# Minibinder variants against a bacterial TrkA-N domain protein

Target, a bacterial TrkA-N domain protein: MTHKEFGVVGLGKFGLSLARSLMAHGQKVVGVDNDPDKVKVAAEALTQVYQAEAVDKIALEQLGFGELQEVIVSTGHNMEASILITLFLKELGCKSVTVKAMSRDHEKVLIKVGANAVIFPERYAAEQLAAKLAVPGLIDYLPLGTNIILKEFTVEKWAGKTLRDLDLTNSFGIQVVAVKGLEDKQFVFVPSADKSLQKGDIMAVIGRGEKLLELES

Starting minibinder: GPEELIAEMAKLNKEHGILMKLMLRLFRNPDKDDQLAIIEVLKEFAKGMPKRQREVMLAFIAELEAMHRQ

A model of the two together, with the target as the first chain:
């Protein structure tokens, strides 16, 4: 695992959660917020936390943020601060600045100021939840192209057949990657093509969403 | 009057000058969608300003809107 040092500007709910998660993955994190209460809370979890006004370019420089390769900016509702902090971080030489945006227009301005990535955590979470609620068995969308999904199927009409008998790859252009039988505690990955499926077995399948949604009918 | 507008513009520049200069610099880019985004961000910023400063900012935004339509 590569150890990097990350900067987090803004230690509200999102910023602090991100910082904690980065540390859980073995990364070093430097946090900054102008609110002393947020700094005090963050100091219980982070080893490097500073109280400073991040719209002050000199403060960012003195704290060493320009030397960091990765900085995440999450200043909540303060669009001016997010724009100015992004500008200053890029002027100081930070290679990668990721910024939480409030709107599409805010995103466009952030990109023009030099943001390397823009995120919408609440929108992303809502979209993921909506997909799981609307699509029975959906596990996730995969970054393998347009609309590639990982979805569960319960074996009903295919009981008594093997994966070889069904030939799902050639017939439907999908790939079964794991099967969990009724007595299994976890999925068995890369299942044998010759193992017989039983009613109630759960298959984890990858493929195009439009194909997979039609298949379960 | 003009003297009052000049005084409010000076106060606005003192408090938010870096942002205003940045937005003008970005606005000189001829991309019409970028210009609209800048206008909308400034409108959101104006909502949080005291009444006199907000009036000055809206007048500034109106100038940008006129330039955008050219």
């Amino acid at each position: 695992m590569t150890h990097k040092e990350f900067g987090v500007v803004g230690l509200g709910k999102f910023g602090l959660s991100l910082a904690r998660s980065l540390m859980a993955h073995g990364q070093k994190v430097v946090g900054v917020d102008n609110d002393p209460d947020k700094v005090k809370v963050a100091a219980e979890a982070l080893t490097q936390v500073y109280q400073a006004e991040a719209v002050d370019k000199i403060a960012l420089e003195q704290l060493g943020f320009g030397e960091l390769q990765e900085v995440i900016v999450s200043t909540g509702h303060n669009m001016e601060a997010s724009i100015l902090i992004t500008l200053f971080l890029k002027e100081l030489g930070c290679k990668s600045v990721t910024v939480k945006a409030m709107s599409r227009d805010h995103e466009k301005v952030l990109i023009k100021v030099g943001a390397n990535a823009v995120i919408f955590p609440e929108r992303y979470a809502a979209e993921q939840l909506a997909a799981k609620l609307a699509v029975p068995g959906l596990i996730d969308y995969l970054p393998l192209g347009t609309n590639i999904i990982l979805k569960e199927f319960t074996v009903e009409k295919w009981a008594g057949k093997t994966l070889r008998d069904l030939d799902l790859t050639n017939s439907f252009g999908i790939q079964v990657v794991a099967v969990k039988g009724l007595e299994d505690k976890q999925f068995v990955f890369v299942p044998s093509a010759d193992k017989s499926l039983q009613k109630g077995d759960i298959m984890a399948v990858i493929g195009r969403g439009e194909k997979l949604l039609e298949l379960e009918s | 009057g003009p003297e009052e507008l000049i005084a409010e513009m000076a106060k606005l520049n003192k408090e938010h000058g870096i942002l205003m200069k940045l937005m003008l610099r970005l606005f000189r880019n001829p991309d019409k969608d970028d210009q609209l985004a800048i206008i909308e961000v400034l409108k959101e910023f104006a909502k949080g300003m005291p009444k006199r400063q907000r009036e000055v900012m809206l007048a500034f935004i109106a100038e940008l809107e006129a330039m955008h339509r050219q």

All structures and binding outcomes here are computed predictions, with no experimental measurement behind them.

1. Relative to the starting design, M23I makes the predicted interaction with the target far weaker. M23, on binder helix 2, rests against target V109, whereas the variant cannot be placed reliably on the target. Isoleucine branches close to the backbone and may fit poorly where the longer, flexible methionine reaches. M23 stays.

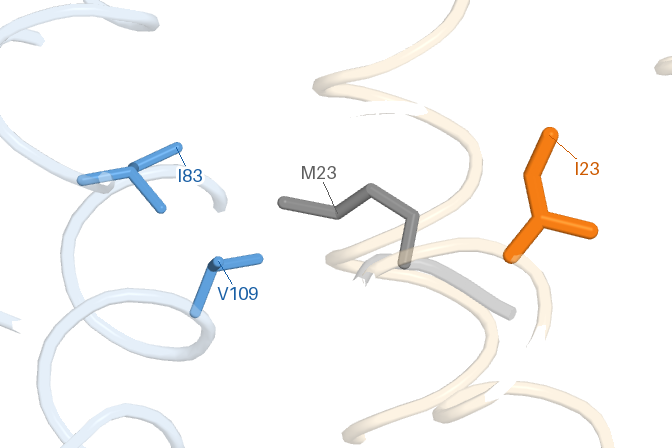
M23I overlaid on the earlier design's pose, with the old side chain gray, the new one orange, and target I83 and V109 blue. Here and below, any dashes link polar atoms that lie close in one sampled model; only those that persist from model to model count as bonds in the text.

2. Compared with the starting design, V41W is predicted to bind far worse. V41, on binder helix 3, sits against target D105 and V109. With tryptophan no dependable binding arrangement emerges, which suggests that the large ring has too little room here. V41 is retained.

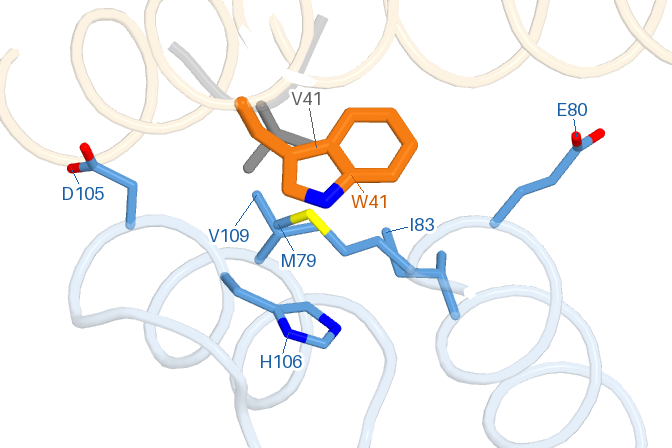
V41W overlaid on the earlier design's pose, among target M79, E80, I83, D105, H106 and V109.

3. The modelled interface with E40N is far better than that of the starting design. E40, on binder helix 3, holds its negative charge close to that of target D105. The neutral asparagine still touches D105 and forms a hydrogen bond to it, so the gain probably comes from exchanging repulsion for a favorable polar contact. E40N is carried forward.

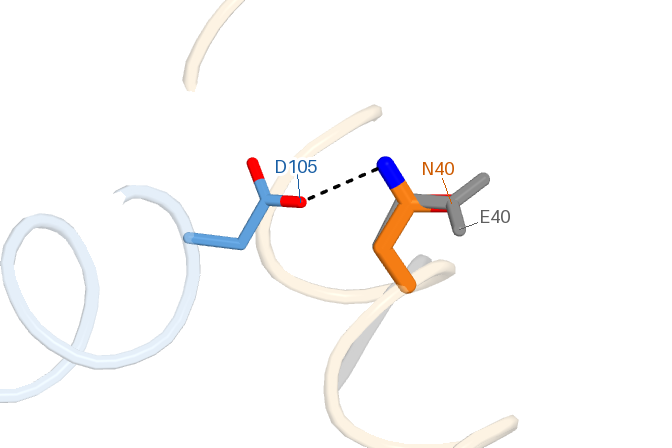
E40N beside target D105.

4. The pair L22F+V41L underperforms the best design so far in predicted binding. On binder helix 2, F22 keeps the leucine's contact with target L87 and adds V113. On helix 3, L41 keeps target V109 but trades D105 for M79 and H106. The larger side chains may crowd the interface despite reaching more residues, though the loss cannot be assigned to either alone. Neither is kept.

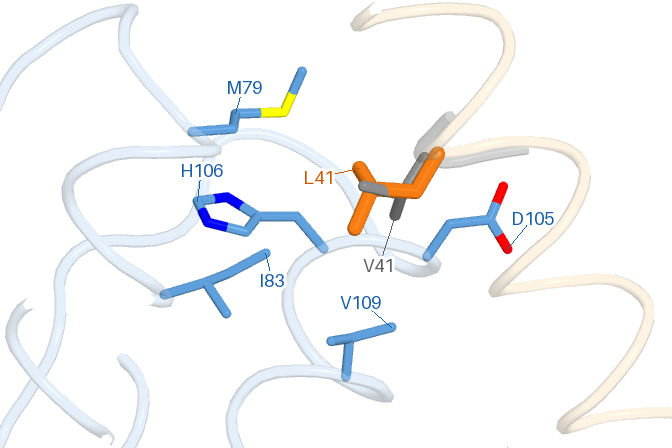
V41L among target M79, I83, D105, H106 and V109.

5. E15K is expected to benefit binding relative to the best design so far. E15, on binder helix 2, only grazes target E80. The lysine lies against V55 in a target loop and hydrogen bonds to its backbone, while binder I18 loses its packing against target L84 and F88. The new loop contact, perhaps helped by removing a negative charge near E80, appears to outweigh that loss. E15K joins E40N.

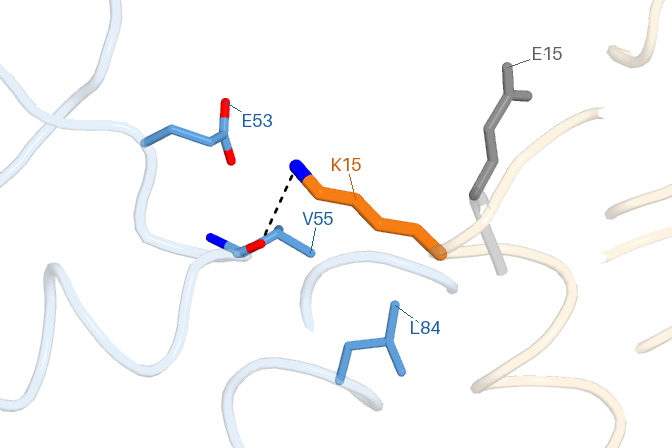
E15K with target E53, V55 and L84, the old binder overlaid on the new pose.

6. Against the target, the D34N form is predicted to perform worse than the best design so far. D34, on binder helix 3, touches target K112 and forms a salt bridge with it. Asparagine is similar in size and stays in contact, but has no charge to pair with the lysine. The likely cost is losing the bridge with no added nonpolar surface to compensate. D34N is set aside.

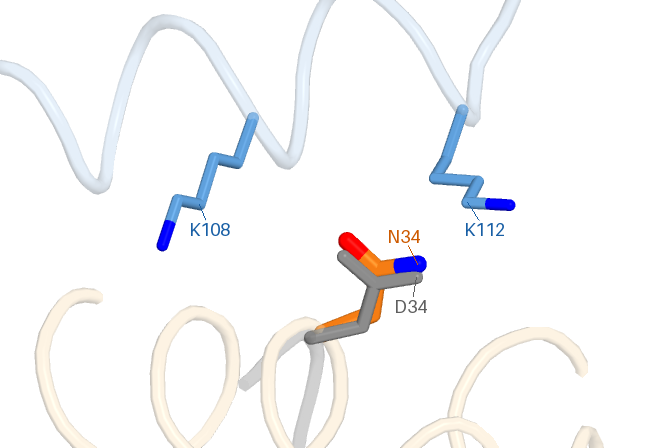
D34N beside target K108 and K112.

7. Relative to the best design so far, D34E+F45I makes the computed interaction stronger. Both replacements lie on binder helix 3. E34 preserves the packing and salt bridge with target K112, and I45 keeps the phenylalanine's contacts with target M79 and E80 while giving up I83. Binder V41 also gains target H106. A longer acid and a smaller hydrophobic residue may let the helix settle better, but their contributions cannot be separated. Both are carried forward.

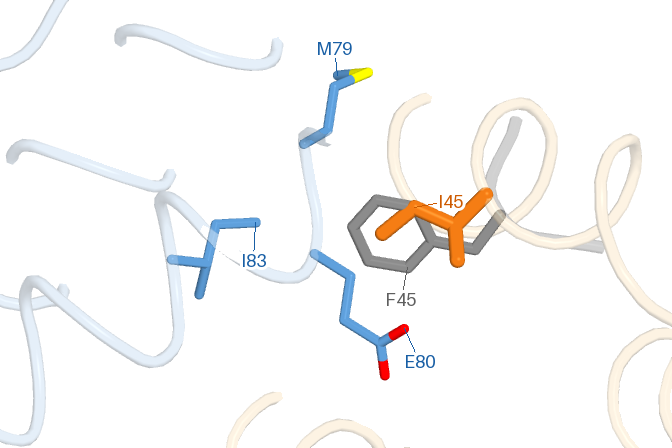
F45I with target M79, E80 and I83.

8. E44R comes out about equivalent to the best design so far in predicted binding. E44, on binder helix 3, hardly reaches target M79, whereas arginine lies against it. Binder L22 also picks up target V113, and binder M23 picks up target I83. The contacts do not explain why these additions bring no gain. E44 stays.

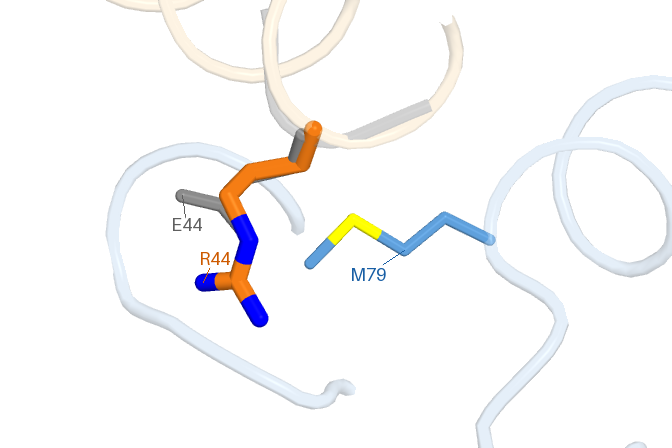
E44R beside target M79.

9. The modelled interface with L26Y is far worse than that of the best design so far. L26, on binder helix 2, leans on target K112, whose hydrocarbon stem can suit an aliphatic partner. The variant has no trustworthy placement on the target, possibly because the long, rigid tyrosine cannot fit the same space. L26 is retained.

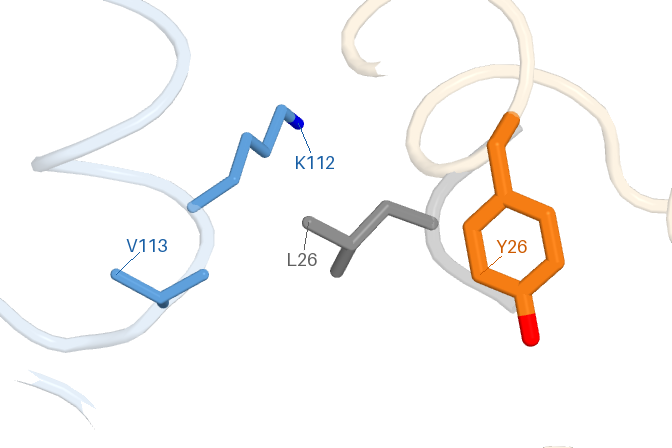
L26Y with target K112 and V113.

10. I18R roughly matches the best design so far in predicted binding. I18, on binder helix 2, only brushes target L84. Arginine reaches target F88, and binder K15 gains a contact with target L84. Tolerance of a charged residue in place of a hydrophobic one suggests a partly exposed position at the rim. The replacement is not kept.

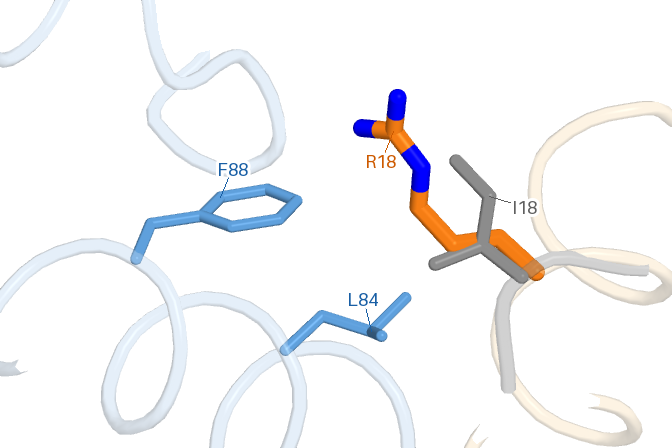
I18R with target L84 and F88.

11. K14P+V56I is expected to be about neutral for binding relative to the best design so far. Binder positions 14, on helix 2, and 56, on helix 4, make no consistent contact with the target before or after, which probably explains the result. Proline can still disrupt a helix, so this says little about the stability of the fold. Neither replacement is kept.

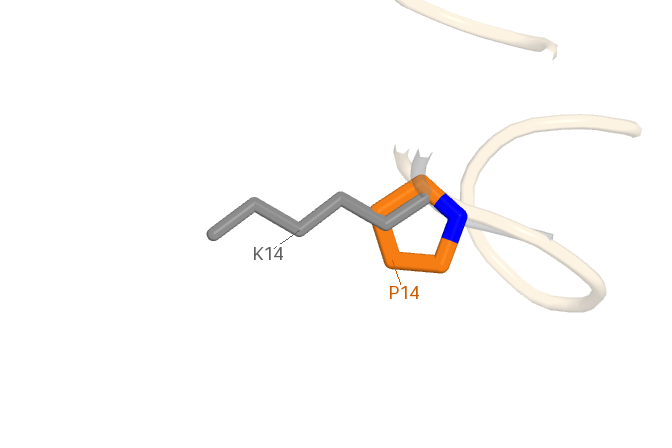
K14P, with no target residue near enough to be drawn.

12. Against the target, the E34I form is predicted to perform on a par with the best design so far. Isoleucine loses the salt bridge to target K112 but still rests on that residue, and binder L22 gains target V113. The bridge therefore seems dispensable in this design. Nonpolar packing may compensate in a way that asparagine does not in trial 6, although the two trials have different parent designs. E34 stays.

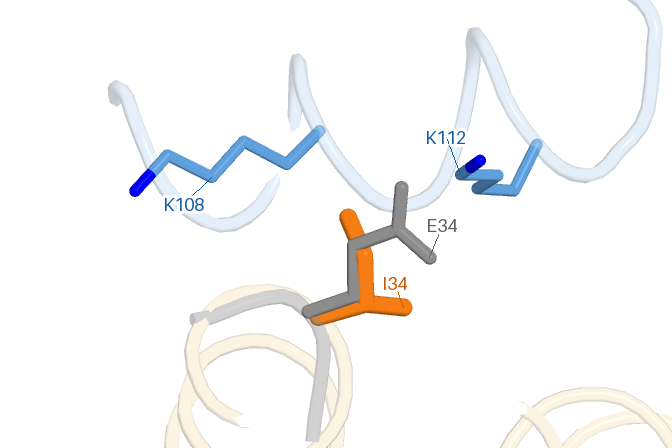
E34I beside target K108 and K112.

13. Relative to the best design so far, E34W makes the predicted interaction neither clearly stronger nor weaker. The salt bridge is again lost, while tryptophan spreads beyond target K112 onto K108 and V109. Broader packing plausibly offsets the missing charge pair, and the position appears to have room for bulk. E34 is again retained.

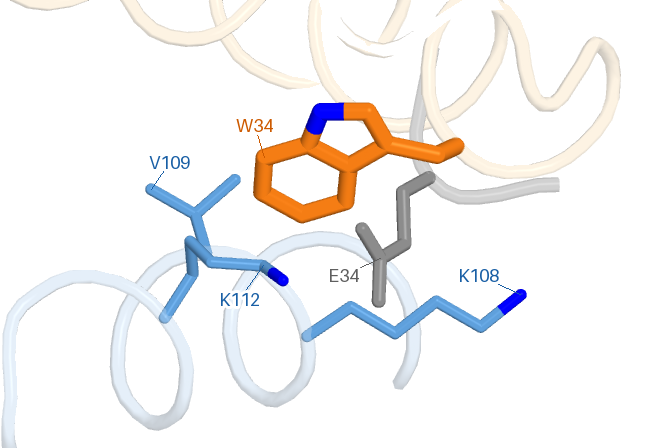
E34W with target K108, V109 and K112.

14. Compared with the best design so far, L22I is computed to bind about equally well. Both side chains meet target L87 from binder helix 2. They share size and hydrophobic character, and the branch point seems to matter little here. L22 stays.

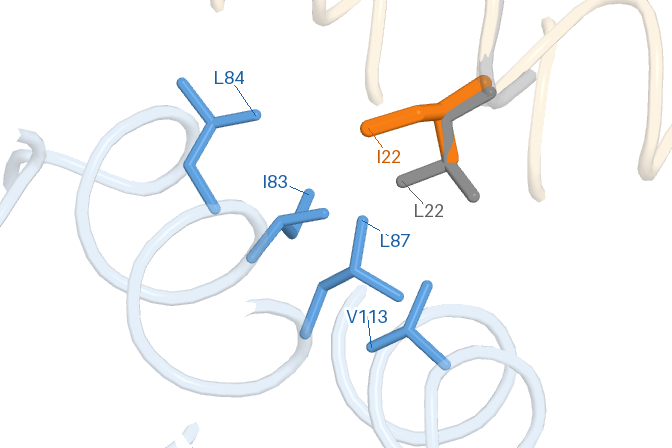
L22I among target I83, L84, L87 and V113.

15. The modelled interface with I18Y+D33M is about as good as that of the best design so far. Where binder I18 only skims target L84, tyrosine covers L84, L87 and F88. On helix 3, binder position 33 remains in marginal contact with target K108. Binder M23 gains a contact with target I83 as binder L19 loses one. The pair may rearrange packing without improving the overall fit, and it is not kept.

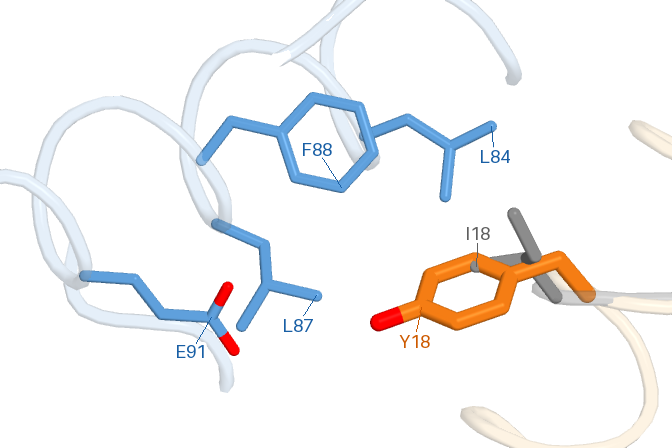
I18Y with target L84, L87, F88 and E91.

The best design overall is that of trial 7, carrying E15K+D34E+E40N+F45I. Its interface is modelled with confidence, and its predicted binding is far better than that of the starting design.

Final minibinder: GPEELIAEMAKLNKKHGILMKLMLRLFRNPDKDEQLAIINVLKEIAKGMPKRQREVMLAFIAELEAMHRQ

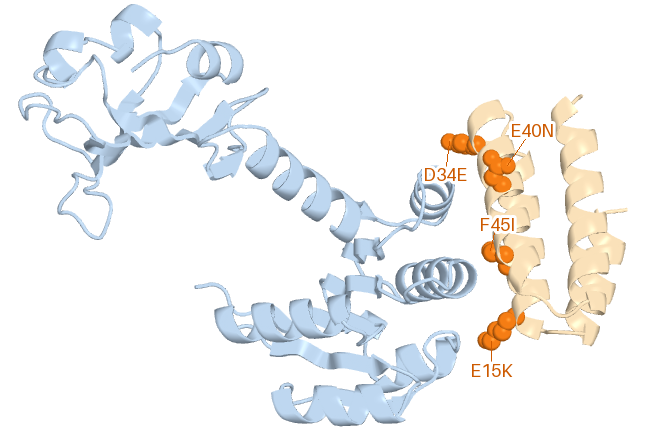
The whole final complex, with the target pale blue, the binder pale orange, and the side chains that differ from the start as orange spheres.

The predictions favor a binder whose helices 2 and 3 present small to medium hydrophobic side chains to the target's helices. From helix 2, L19 covers target E80, I83 and L84, while binder L22, M23 and L26 meet target L87, V109 and K112, respectively. From helix 3, A37 sits against target D105 and K108. Binder V41 nestles among target M79, D105, H106 and V109, and binder I45 meets target M79 and E80.

Around this core, the predictions favor complementary polar groups. The clearest preference is for a neutral hydrogen-bonding residue, asparagine, at binder position 40 opposite target D105. Binder K15 bonds to the backbone of target V55, and binder H16, which is never varied, bonds to target E80. Binder position 34 suits either an acid that pairs with target K112 or a hydrophobic residue that lies against it.

The predictions argue against glutamate at binder position 40, asparagine at 34, isoleucine at 23, tyrosine at 26, tryptophan at 41, and the pair L22F+V41L. The variants with extra contacts from binder positions 18 and 44 bring no predicted gain, so a close fit in the core and compatible charges around it appear to matter more than touching more of the target.